Mutations in an antibody Fv against a DUF5615 family PIN-like protein

The site on this DUF5615 family PIN-like protein from Rhodothermales posed a problem of mixed chemistry. Aromatic and aliphatic side chains lay among arginines and acidic residues, so a binder had to cover nonpolar surface while accommodating charges that are costly to remove from water. All structures and binding outcomes described here were predicted by computation, and none came from an assay.

Target sequence: MRLLVDQNVPRAVVTALREDGHDVTWAQTSHPGDPDDVLLEAAQTDDRVVITFDTDFGTLAFEEGHPASSGIILFRLTLTSPSRVAEIVRDALRSRDDWEGQFSVVDDHQIRMRPLPGT

Starting Fv: VH: QVQLQQSGPGLVKPSQTLSLTCGISGDSVSSTSVAWNWLRQSPSRGLEWLGRTQYKYGWQNDYAVSMKSRITINPDTSRNQFSLQLNSVTPEDTAVYYCARARPYPGYGGFYAFDVWGRGTLVTVSS VL: QSVLTQPPSASGTPGQRVTISCSGSSSDTVFEGFNWYQQVPGKPPKLLIYYNDQRASGVSDRFSGSKSGTSASLAISGLQSEDEADYYCEAGEVLNFVEVFGGGTKLTVL

Residues were numbered sequentially along each chain, without an antibody numbering scheme. Each mutant was compared with the parent sequence, meaning the best design up to that point.

Mutant 1. What heavy-chain K56H with light-chain V94Y/N96E did, basically, was reduce predicted binding sharply. In the parent sequence, heavy-chain K56 hydrogen-bonded to target Q102, light-chain V94 lay against target F62 and F103, and light-chain N96 made a backbone hydrogen bond to target R112. The mutant could not be placed reliably on the target. Tyrosine may have crowded the two phenylalanines, but no single mutation could be blamed.

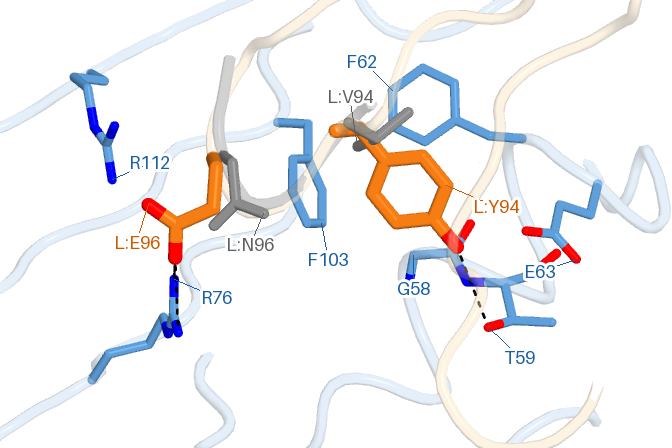
Light-chain V94Y/N96E near target F62, R76, F103 and R112, with old side chains gray, new ones orange and target residues blue. Dashes in these pictures mark polar contacts in a single prediction; the text follows the consensus of the predictions, so the two can differ.

Mutant 2. For light-chain F97G, the predicted consequence was much worse binding. This CDR-L3 phenylalanine had rested on target V105, R112, M113 and R114, and no dependable bound arrangement emerged without it. Glycine removed the whole side chain and probably loosened the loop as well.

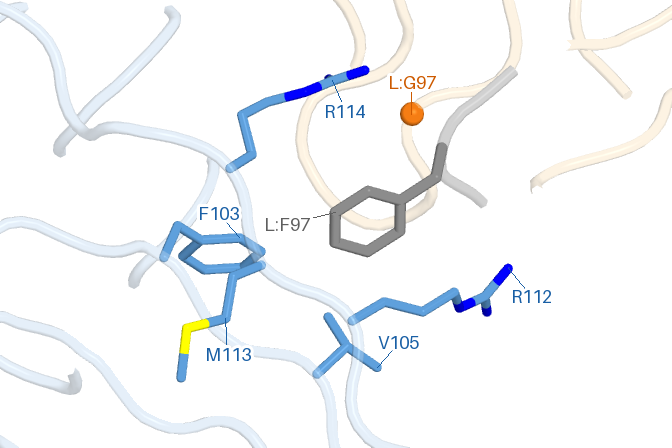
Light-chain F97G, overlaid on the parent pose, beside target V105, R112, M113 and R114.

Mutant 3. With heavy-chain G109L and light-chain V30T/F97T in place, modelled binding was far weaker than for the parent sequence. Heavy-chain G109 in CDR-H3 had grazed the target's C-terminal tail, and light-chain V30 in CDR-L1 had contacted target T59 and E63. The ring of light-chain F97 was gone again, a plausible cause, though the mutant's position was too uncertain to assign new contacts.

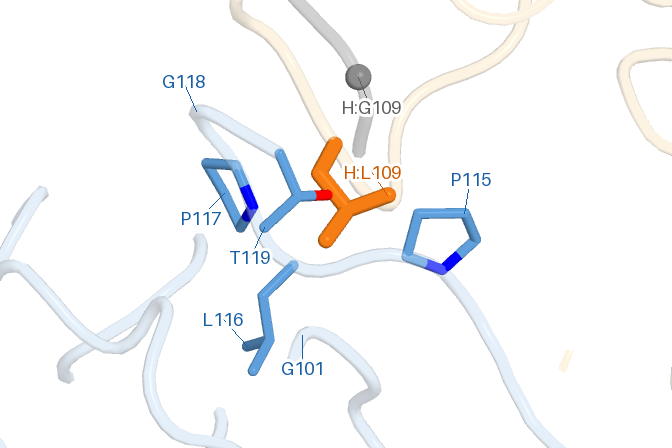
Heavy-chain G109L, overlaid on the parent pose, beside target P115, L116, G118 and T119.

Mutant 4. Light-chain E32V, it appeared from the prediction, left affinity higher. The CDR-L1 glutamate had touched target F62 and formed a salt bridge with target R114. Valine kept only packing against R114, and light-chain V30 lost contact with target E63. These losses did not explain the gain, although the salt bridge may not have repaid the cost of stripping water from the carboxylate. E32V was carried forward.

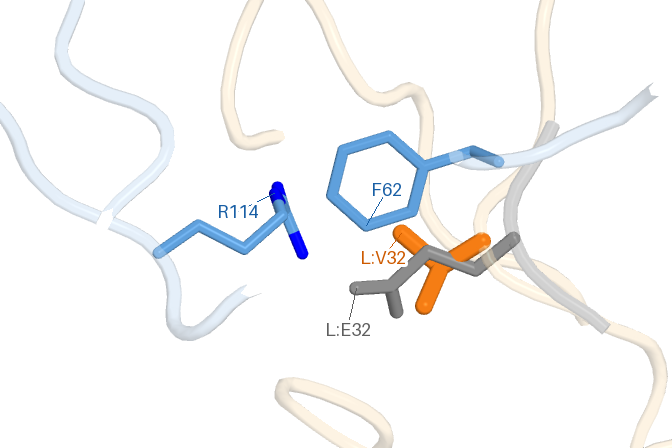
Light-chain E32V with target F62 and R114.

Mutant 5. Heavy-chain G107S and light-chain F31Y/F97W, when placed in the parent sequence, shifted computed binding very unfavorably. The first two positions lost their faint contacts with target G118 and F62, respectively. Tryptophan reached the same residues as phenylalanine, but the Fv shifted: heavy-chain N61 gained backbone hydrogen bonds to target Q110 and R112, while heavy-chain Y57 left target D98. The larger ring might have forced this movement, but it was not tested alone.

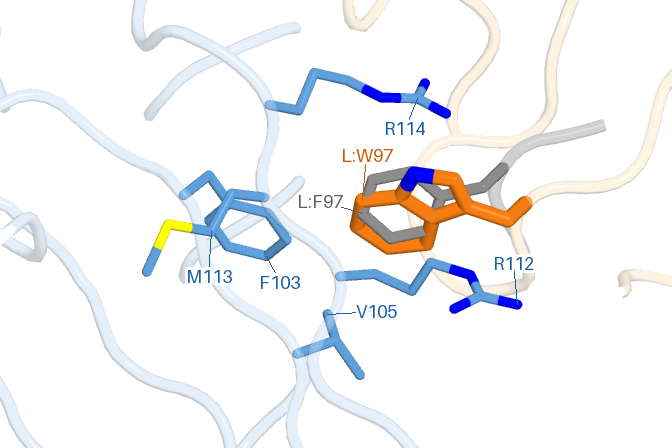
Light-chain F97W with target V105, R112, M113 and R114.

Mutant 6. Light-chain F97L versus the parent sequence: predicted binding was far worse. Leucine still met target V105, R112 and M113 but missed R114, which also lost its hydrogen bond from the backbone of light-chain E93. New hydrogen bonds elsewhere did not compensate. Hydrophobicity alone seemed insufficient, perhaps because a flat ring fitted better along the arginines.

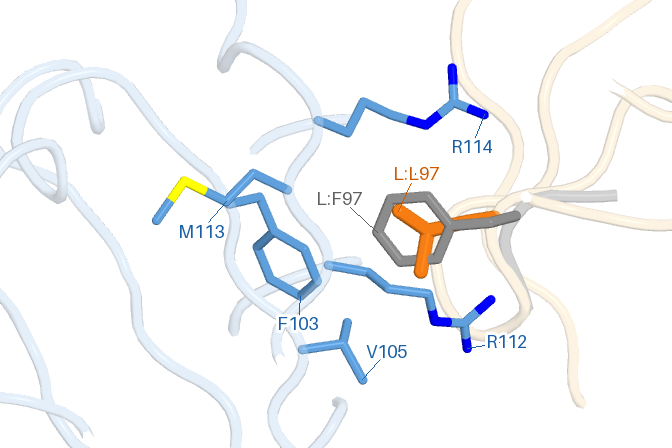
Light-chain F97L with target V105, R112, M113 and R114.

Mutant 7. What light-chain F97T did on its own was cut predicted binding steeply. Of the ring's former partners, the small, polar threonine retained only target R112. Light-chain V30 and F31 picked up contacts on the target helix, apparently too little to offset the uncovered strand surface.

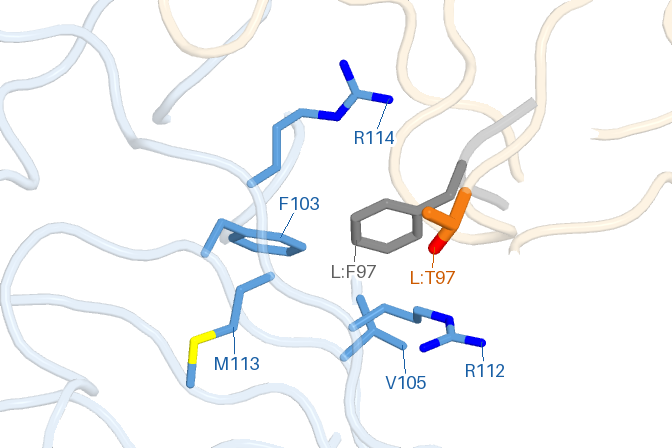
Light-chain F97T with target F103, V105 and R112 through R114.

Mutant 8. For light-chain F97Q, the computed consequence was a large decline in binding. Glutamine lay along target R112 and R114 and hydrogen-bonded to the latter, but gave up V105 and M113. Heavy-chain Q60 also came away from target R112. A polar bond was seemingly a poor exchange for broad aromatic packing.

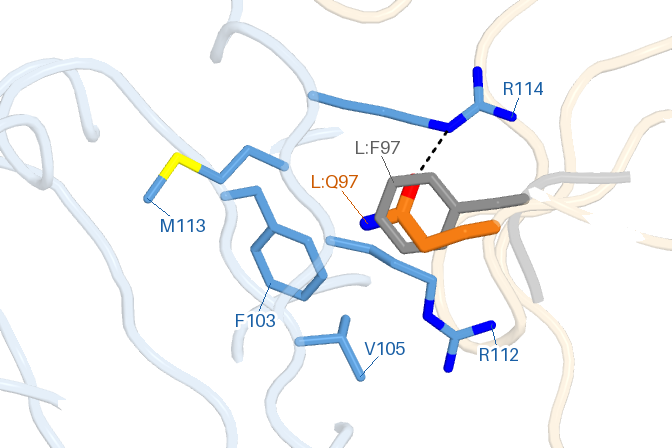
Light-chain F97Q with target V105, R112, M113 and R114.

Mutant 9. With heavy-chain Q60K in place, binding was predicted to be weaker. The CDR-H2 glutamine had leaned on target R112, whereas lysine only brushed I111 and R112. Repulsion between lysine and arginine was a likely reason.

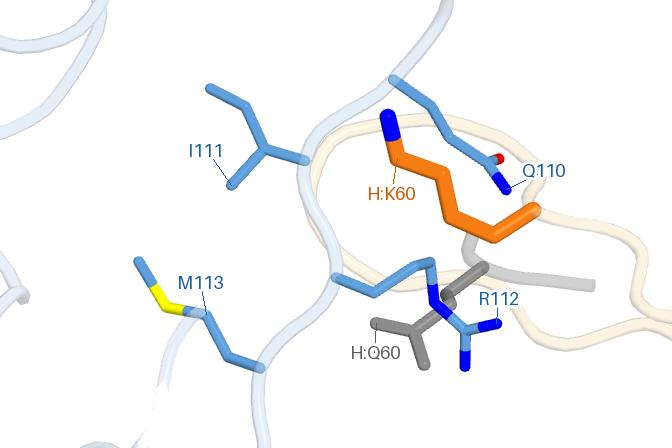
Heavy-chain Q60K with target Q110, I111, R112 and M113.

Mutant 10. Heavy-chain Y108K with light-chain V30I/N96D left expected affinity higher. Light-chain I30 reached target G58, T59 and E63, where valine had met only T59. Light-chain D96 kept the backbone hydrogen bond to target R112 and added a salt bridge to R76. Heavy-chain K108 skimmed target P117, where tyrosine had made no lasting contact, and heavy-chain G107 gained a main-chain hydrogen bond with target G118. Fuller packing and the new charge pair could both have helped, but their effects were not separated. All three mutations were carried forward.

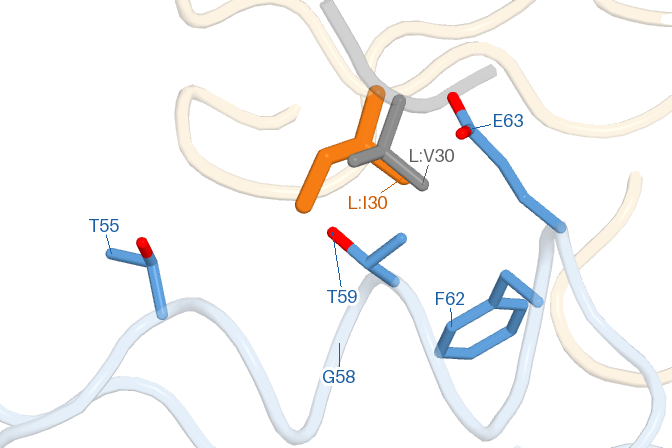
Light-chain V30I with target G58, T59, F62 and E63.

Mutant 11. Heavy-chain Y55R, when placed in the parent sequence, shifted modelled binding favorably. Neither residue at this CDR-H2 position contacted the target consistently. Nearby heavy-chain Y57, however, left target R96, settled against Q102 and M113, and hydrogen-bonded to Q102, suggesting an indirect benefit through the loop's conformation. Y55R was kept.

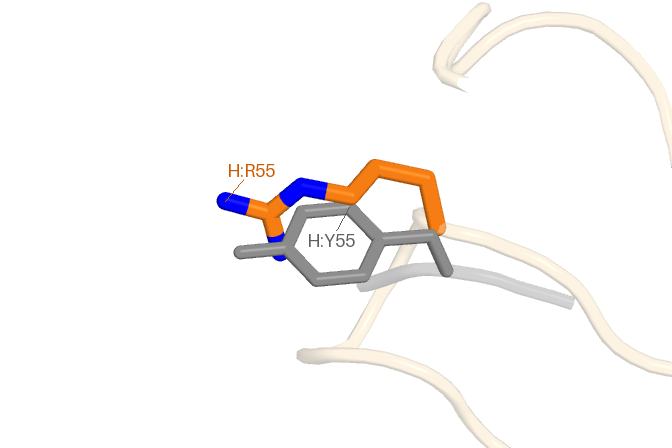
Heavy-chain Y55R, with no target residue near enough to draw.

Mutant 12. Light-chain F97Q versus the updated parent sequence: computed binding was far worse. This time glutamine held only target R112, and heavy-chain Y57 slipped from target Q102 and M113 back to R96 and D98. The accumulated mutations had apparently not made the ring dispensable.

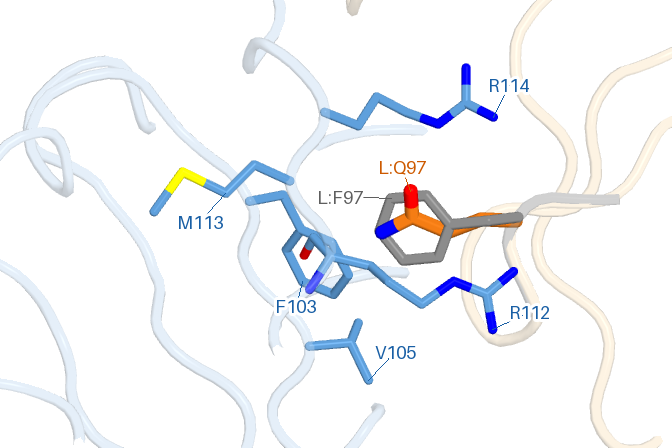
Light-chain F97Q in the updated parent sequence, with target V105 and R112 through R114.

Mutant 13. What light-chain L95R did, basically, was weaken predicted binding greatly. The CDR-L3 leucine had sat against target T55 and F103. Arginine kept T55 and gained a backbone hydrogen bond to target R76 but lost F103, while light-chain V32 parted from target F62. Lost nonpolar contact and a positive charge near R76 probably both contributed.

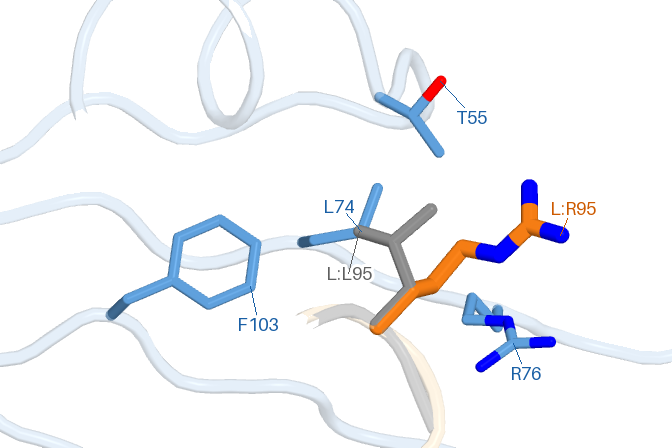
Light-chain L95R with target T55, L74, R76 and F103.

Mutant 14. For light-chain F97E, the predicted consequence was worse binding. The ring's packing gave way to a glancing contact with target R112, and heavy-chain Y57 lost target Q102 and M113. The decline was milder than for the other replacements here, possibly because the neighboring arginines attracted the acid, though it formed no salt bridge.

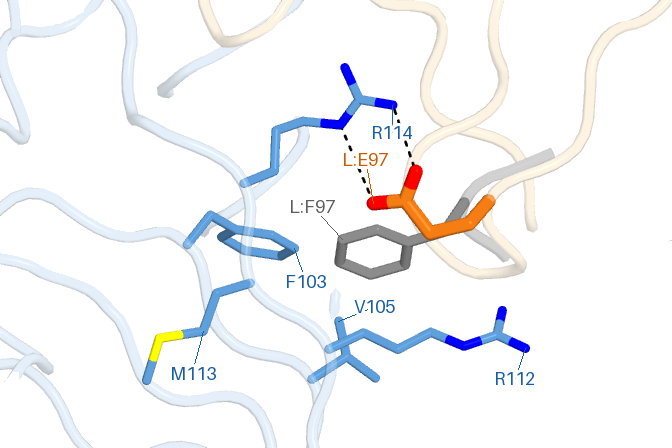
Light-chain F97E with target V105, R112, M113 and R114.

The best design was mutant 11, carrying heavy-chain Y55R/Y108K and light-chain V30I/E32V/N96D. It was predicted to bind far better than the starting Fv, with a confidently modelled interface.

Final Fv: VH: QVQLQQSGPGLVKPSQTLSLTCGISGDSVSSTSVAWNWLRQSPSRGLEWLGRTQRKYGWQNDYAVSMKSRITINPDTSRNQFSLQLNSVTPEDTAVYYCARARPYPGKGGFYAFDVWGRGTLVTVSS VL: QSVLTQPPSASGTPGQRVTISCSGSSSDTIFVGFNWYQQVPGKPPKLLIYYNDQRASGVSDRFSGSKSGTSASLAISGLQSEDEADYYCEAGEVLDFVEVFGGGTKLTVL

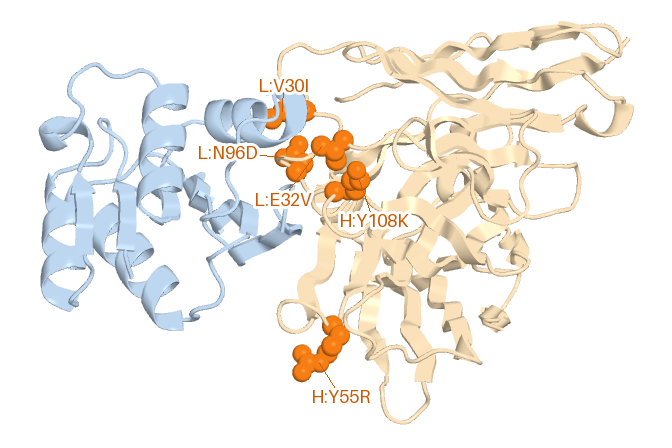
The final complex, with the target pale blue, the binder pale orange and side chains that differ from the start as orange spheres.

Overall, the predictions favored a nonpolar CDR-L3 core: light-chain F97 across target V105 and R112 through R114, light-chain L95 on target T55 and F103, and light-chain V94 on target F62 and F103. Around it, they favored valine over glutamate at light-chain 32 and, as part of a combined change, isoleucine at light-chain 30 against the helix and aspartate at light-chain 96 facing target R76. Heavy-chain Y57 supplied a hydrogen-bonding ring at target Q102, while neutral heavy-chain Q60 and acidic D62 engaged target R112. The changes to avoid, by these predictions, were replacing the phenylalanine at light-chain 97 and placing a positive charge at light-chain 95 or heavy-chain 60, close to the target's arginines.